# Side-chain replacements in a minibinder against a Flavobacterium PepSY-like protein

The target was a beta-lactamase-inhibitor-like, PepSY-like domain-containing protein from Flavobacterium; the sequence used may represent one domain of it. Its site comprised strands bearing hydrophobic side chains, the neighbouring loops and a short stretch of helix.

Target sequence: MRNLILSIAFILGMNVFAQDIKNVTLETIPVEVSFAFQNQFPNSTAEWRSNYQGNDDEQLVFIGTFKINSIQNAVIYDKEGIFQALETSITTSQLPISIQKYMSANYPKNPIRSVSKTINNKTKVIYEVGIIRGTLFYDLVFNGDGDFLQMVEKH

Starting sequence of the 93-residue minibinder: DEEEFAEELEEIFDKAIDVLEEVEENGGVKGMSKEEFIEIIEEILEDYQEAVDKYEEEAEDDEDFEELYKKFIKEKSNYQGRLLILRNLVESQ

Computed backbone of the complex, before any changes:
């Protein structure tokens, strides 16, 4: 269960900003990914890492993290440079009001570590709220309508 | 059916290019609210996805169509990142 759930969460593009600091900067990435990033974000430089996503961690993806106007972004490509998702750091006030109310009602005493919005290549929207519960980190995942989907333990 | 698909794609790409060029030239969208601008970008992105969905099965059954479809997916990918960043920048203002 734990491994399959993590793979599904990475398909949704949800975990990049809520992870512990474990940055593995790749020295080389596929040239197709490099060209796609340079074409789409010509004024930005990314730190790169790879991960496996999909059912049973079968799809290799490349994740480029970068900032625009001090806002953290992560773009995800497959190995052929095809855009998969863009995750953008946002504030709690930028969440749909239904999600803000959900957090106030269910997690009023849990510090919020991070908030993000992801739009994938099929225009599906996901919101993630990273919280601290005791000494553990959790990622709460909501769809674009503000419905709670799942909570994923980080680590 | 391939000709119809190609014509739809060209119209969608033309809209995407027009939006990106207008922002580059003017530093924004003159005479348009940020809500109107965001709706235009979201419509373009939805039109891309609708075209992908509409022809996906047909592309699986026809090798020549599959090649055109893969080219479209790559071109869609090239514009999606730029449009999404632009949308998010406008929304954050």
């Amino acid at each position: 269960m734990r491994n399959l759930i993590l793979s599904i969460a990475f398909i949704l593009g949800m975990n990049v900003f809520a992870q512990d600091i474990k940055n593995v900067t790749l020295e080389t990435i596929p040239v197709e990914v490099s060209f796609a990033f340079q074409n789409q974000f010509p004024n930005s430089t990314a730190e790169w890492r790879s991960n496996y996503q999909g059912n049973d961690d079968e799809q290799l993806v490349f994740i480029g993290t970068f900032k625009i106007n001090s806002i953290q972004n992560a773009v995800i490509y497959d190995k052929e440079g095809i855009f998969q998702a863009l995750e953008t750091s946002i504030t709690t006030s930028q969440l749909p009001i239904s999600i803000q109310k959900y957090m106030s009602a269910n997690y009023p005493k849990n510090p919020i570590r991070s908030v993000s919005k992801t739009i994938n290549n099929k225009t599906k929207v996901i919101y993630e709220v990273g919280i601290i519960r005791g000494t553990l980190f959790y990622d709460l995942v909501f769809n674009g309508d503000g419905d709670f989907l799942q909570m994923v333990e980080k680590h | 059916d391939e000709e119809e698909f190609a014509e739809e794609l060209e119209e969608i790409f033309d809209k995407a290019i027009d939006v990106l060029e207008e922002v580059e030239e003017n530093g924004g969208v003159k005479g348009m609210s940020k809500e109107e601008f965001i709706e235009i970008i979201e419509e373009i992105l939805e039109d891309y996805q609708e075209a992908v969905d509409k022809y996906e099965e047909e592309a699986e059954d026809d090798e020549d169509f599959e090649e055109l479809y893969k080219k479209f997916i790559k071109e869609k990918s090239n514009y999606q990142g730029r449009l999404l960043i632009l949308r998010n920048l406008v929304e954050s203002q």

The binder met the site mainly through its third helix. In each round, a script made replacements in the parent sequence, meaning the best design so far. All structures and changes in binding were predicted by computation, and none was confirmed experimentally.

## The third helix and its hydrophobic partners

Round 1 combined Q80M, L84A and S92A. The binder's Gln80 had rested against target Phe83 and Asn121, hydrogen-bonding to the latter's backbone. Its Leu84 had packed against target Phe83, Leu86 and Ile119, and its Ser92 had grazed target Ile71. Carrying these replacements, the binder was predicted to bind far worse than the parent sequence. No reliable pose emerged. Alanine may have left a hydrophobic cavity at position 84, although the replacements could not be separated.

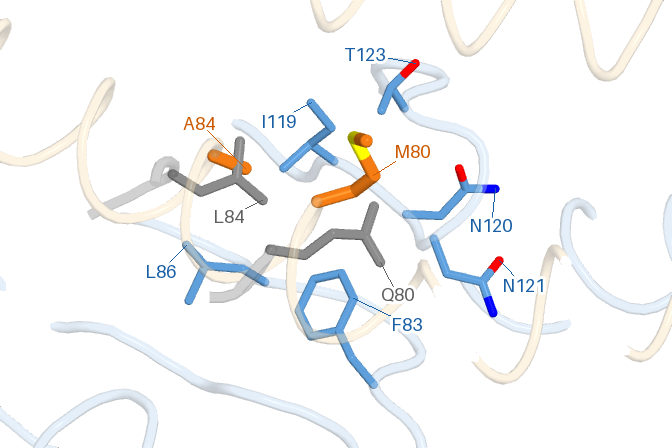
L84A and Q80M near target Phe83, Leu86, Ile119 and Asn121, with old side chains gray, new ones orange and target residues blue. These views use one predicted model apiece and draw its polar contacts as dashes; some don't hold up in repeat predictions, and the text doesn't count them.

Round 2 introduced K76S, S77N and N78H. Binder Lys76 had hydrogen-bonded to the backbone of target Asn121, and Asn78 had brushed target Asn39 and Gln40. Binder Ser77 had nestled against target Ile82 and Phe83, with hydrogen bonds to Gln40 and the Phe83 backbone. In the prediction, this set seemed to hurt binding severely. The complex was left undefined, perhaps because these closely fitted polar contacts were disturbed.

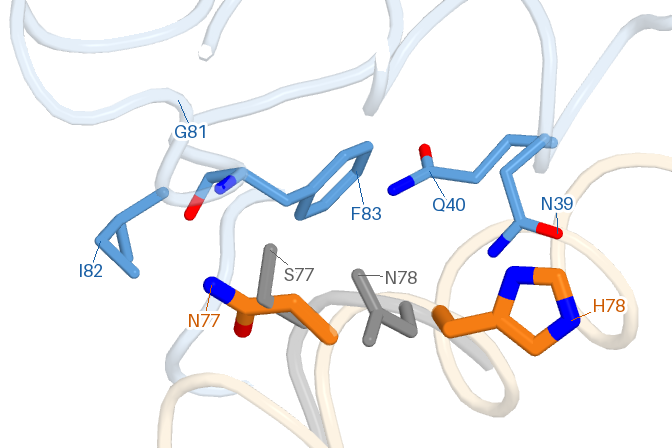
S77N and N78H near target Asn39, Gln40, Ile82 and Phe83, with the variant laid onto the earlier pose.

In round 3, the binder was altered by Q80N, L84N and I85V. Besides Gln80 and Leu84, this involved Ile85, which had lain against target Phe41, Ile68 and Leu86. The modelled grip was greatly loosened, and no dependable pose remained. Every replacement shortened a side chain or made it polar, plausibly eroding the hydrophobic contact.

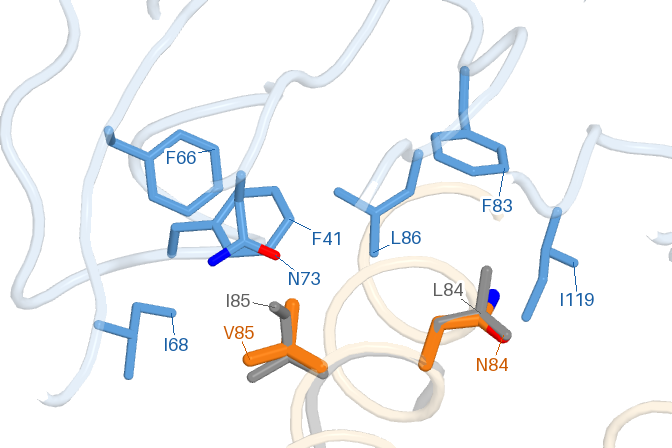
I85V and L84N near target Phe41, Ile68, Phe83, Leu86 and Ile119.

Round 4 joined Q80M to Q49E and L89P. Binder Gln49, in the second helix, had contacted target Lys122, and binder Leu89 had contacted target Ile68. With these replacements, the predicted association deteriorated, and the pose was uncertain. Proline lacks a backbone amide hydrogen and may have disrupted the helix at position 89, but its effect was not isolated.

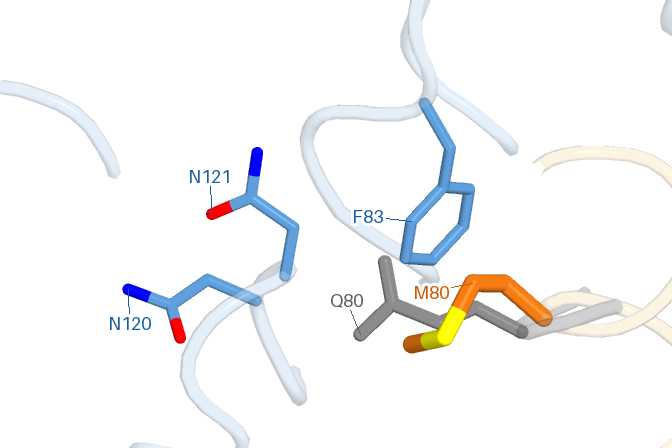
Q80M beside target Phe83, Asn120 and Asn121.

Round 5 tested R82K, L84N and E91D. Leu84 had occupied its hydrophobic patch, while binder Arg82 had leaned on target Gln40 and binder Glu91 had only skimmed target Lys117. The variant was expected to bind far worse than the parent sequence and could not be placed reliably. Since the other replacements conserved charge, a polar amide at position 84 was the likeliest cause.

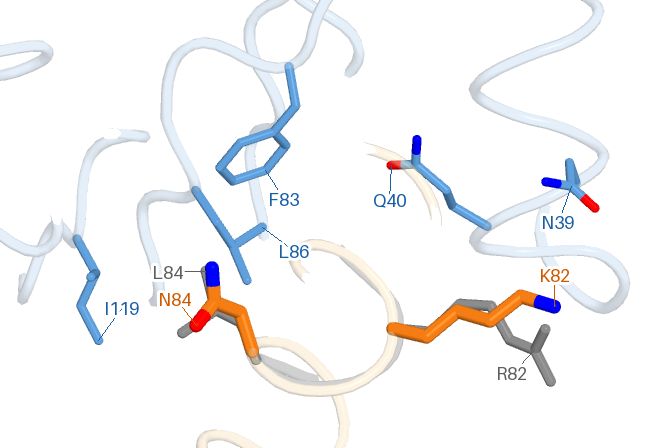
L84N and R82K near target Gln40, Phe83, Leu86 and Ile119, with the variant laid onto the earlier pose.

## Individual positions along the binding face

Round 6 made only S77D, at the binder serine lying against target Ile82 and Phe83. This appeared to hurt predicted binding, and no clear pose resulted. Aspartate is larger and charged, and probably suited neither these hydrophobic side chains nor the serine's hydrogen bond to the target backbone.

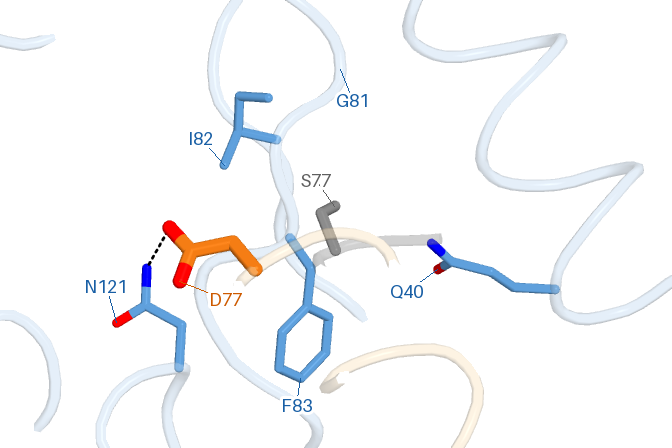
S77D near target Gln40, Ile82, Phe83 and Asn121.

In round 7, the binder was altered by E91K, at the glutamate on the fringe of target Lys117. Its computed grip was greatly loosened, with no trustworthy pose. So faint an original contact hardly explained the loss. Repulsion was one possibility, since binder Arg87 already placed a positive charge near that lysine.

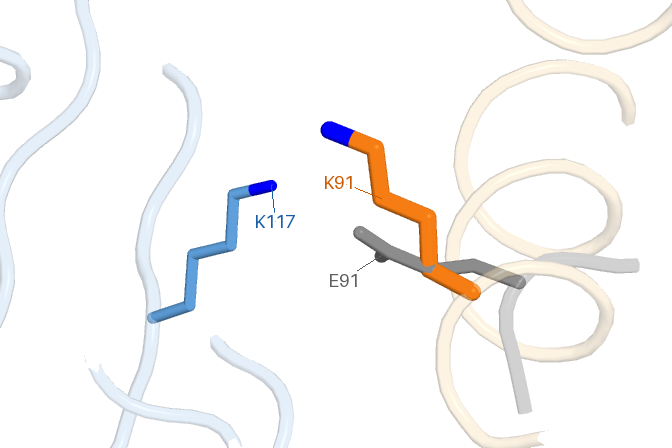
E91K beside target Lys117.

Round 8 applied L84R to the binder leucine seated among target Phe83, Leu86 and Ile119. With arginine there, the modelled association deteriorated sharply, and no settled pose was found. Burying a charge is costly, and this result, like the earlier alanine and asparagine variants, suggested that the patch needed a substantial hydrophobic side chain.

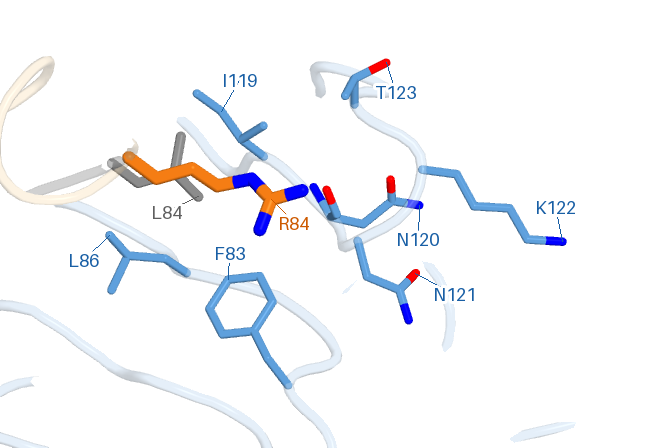
L84R near target Phe83, Leu86 and Ile119, with the variant laid onto the earlier pose.

Round 9 made K74R, where the binder's lysine had rested on target Ile82. Carrying this replacement, the binder was predicted to bind better, and it became the parent sequence, displacing the starting design for the first time. Arg74 contacted the same isoleucine, so no new partner explained the gain. Its broad guanidinium group may have covered that side chain more fully.

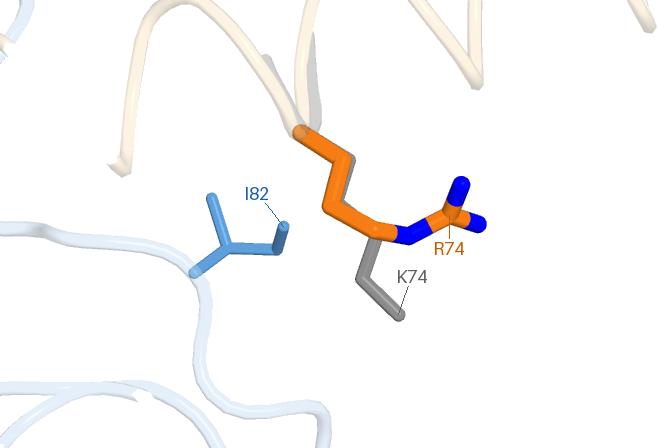
K74R beside target Ile82.

## The helix against the target's strands and loops

Round 10 combined L84N, I85V and L89A. Binder Leu84 had occupied its usual patch, Ile85 had touched target Phe41, Phe66, Ile68 and Leu86, and Leu89 had touched target Ile68. The computation suggested that this set hurt binding badly, and it gave no credible pose. Hydrophobic surface had been removed along successive helical turns, which probably accounted for the loss.

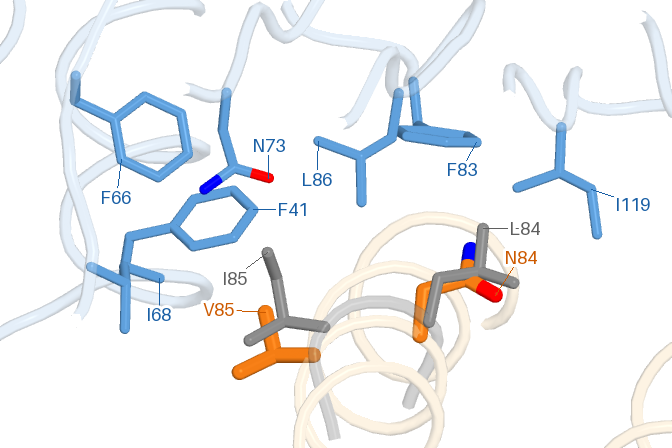
I85V and L84N near target Phe41, Phe66, Ile68, Phe83 and Leu86.

In round 11, the binder was altered by D14E, Q80M and G81P. Its Asp14, in the first helix, had made no lasting target contact. Its Gln80 had engaged target Phe83 and Asn121, while Gly81 had only brushed target Gln40, Phe41, Phe83 and Leu86. The predicted grip was greatly tightened, and the variant became the parent sequence.

Binder Pro81 now packed against target Gln40, Phe41 and Phe83. Met80 gave up the glutamine's hydrogen bond but lay against target Phe83, Asn121 and Thr123, and Glu14 stayed out of contact. Elsewhere, binder Val52 reached target Lys122, while binder Ile85 lost target Phe66 and a salt bridge present in the previous parent, from binder Glu91 to target Lys117, disappeared. The proline ring plausibly filled space that glycine had left empty. No single replacement could be credited, however, and Q80M had also appeared in two unfavorable combinations.

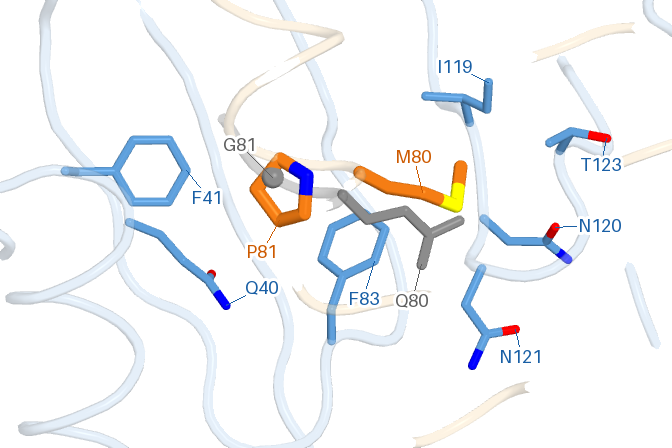
Q80M and G81P near target Gln40, Phe41, Phe83, Asn121 and Thr123.

Round 12 tested I85V alone, at the binder isoleucine touching target Phe41, Ile68 and Leu86. With valine, the predicted association deteriorated. Val85 retained Phe41 and Leu86 but lost Ile68, suggesting that isoleucine's extra carbon was needed to span this surface.

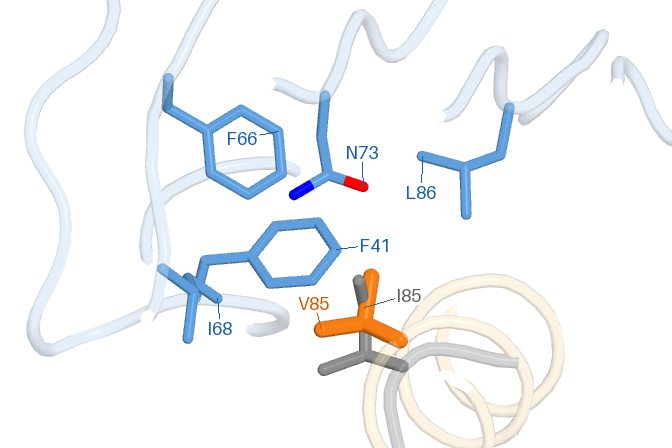
I85V near target Phe41, Ile68 and Leu86.

Round 13 introduced S77Y, N78G and M80H. In this parent, binder Ser77 had only grazed target Ile82, Phe83 and Asn121, whereas Asn78 had hydrogen-bonded to target Gln40 and the Phe83 backbone. Binder Met80 had lain against target Phe83, Asn121 and Thr123. The variant was predicted to bind far worse and had no well-defined pose. Crowding by tyrosine, loss of the asparagine side chain or histidine's polarity could each have contributed.

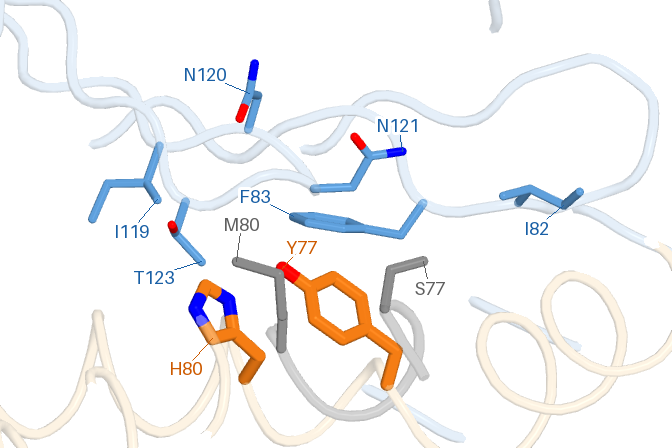
M80H and S77Y near target Ile82, Phe83, Asn121 and Thr123.

## The binding face and the surrounding scaffold

Round 14 combined V52Y, M80W and R82S. Binder Val52 had contacted target Lys122, Met80 had sat beside target Phe83, Asn121 and Thr123, and binder Arg82 had rested on target Gln40. These replacements seemed to hurt modelled binding severely, leaving the pose unresolved. The aromatic rings may have been too bulky, or serine too short to reach Gln40.

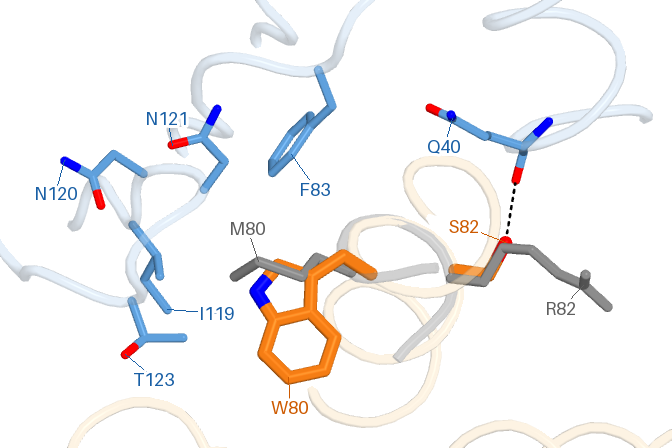
M80W and R82S near target Gln40, Phe83, Asn121 and Thr123.

In round 15, the binder was altered by F13L in the first helix and by E66K and E67K in the third. None of the original residues had touched the target consistently. The computed grip was tightened, and the variant was retained. The new residues also stayed out of contact, although binder Arg74 gained a hydrogen bond to the backbone of target Glu80 and binder Val52 lost target Lys122. The contacts did not clearly explain the gain, which may have arisen indirectly from altered charge or internal packing.

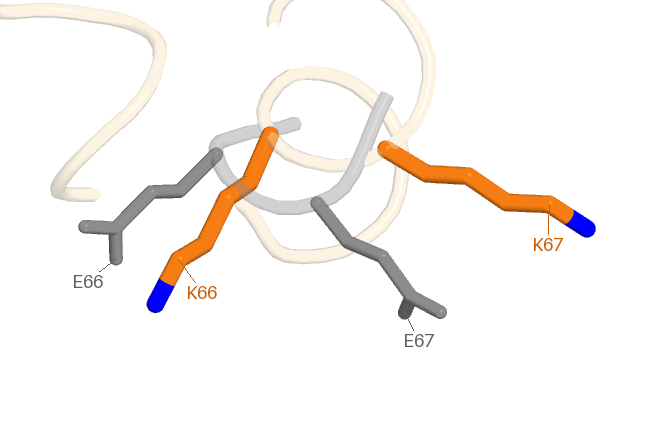
E66K and E67K, with the old binder laid onto the new pose and no target residue close enough to be drawn.

## Requirements of the site

The best design carried F13L, D14E, E66K, E67K, K74R, Q80M and G81P. It was predicted to bind far better than the starting design, with a confidently modelled interface.

Final sequence: DEEEFAEELEEILEKAIDVLEEVEENGGVKGMSKEEFIEIIEEILEDYQEAVDKYEEEAEDDEDFKKLYKKFIREKSNYMPRLLILRNLVESQ

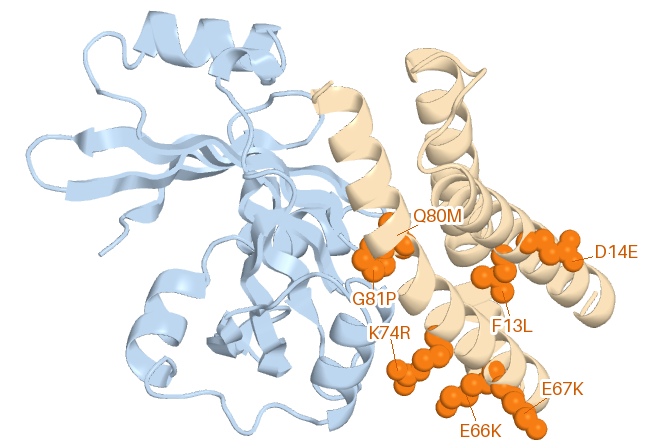
The whole final complex, with the target pale blue, the binder pale orange and side chains differing from the start as orange spheres.

The predictions favored a helix presenting a continuous hydrophobic face. Binder position 84 suited leucine against target Phe83, Leu86 and Ile119, and position 85 suited isoleucine against target Phe41, Phe66, Ile68 and Leu86, with binder Leu89 extending the cover over Ile68. Methionine at binder position 80 and proline at 81 were favored in combination, both lying against target Phe83.

Around this core, the predictions favored arginine at binder position 74, over target Ile82, and a small, neutral serine at 77. Further modelled contacts, not tested individually, linked binder Lys76 to target Asn121, binder Arg82 to target Gln40, binder Asn88 to target Thr88, and binder Gln49 and Glu56 to target Lys122, the last by a salt bridge.

Single replacements argued against arginine at binder position 84, valine at 85, aspartate at 77 and lysine at 91. Small or polar residues at 84, rings at 77 or 80, and proline or alanine at 89 were also disfavored, though only in combinations.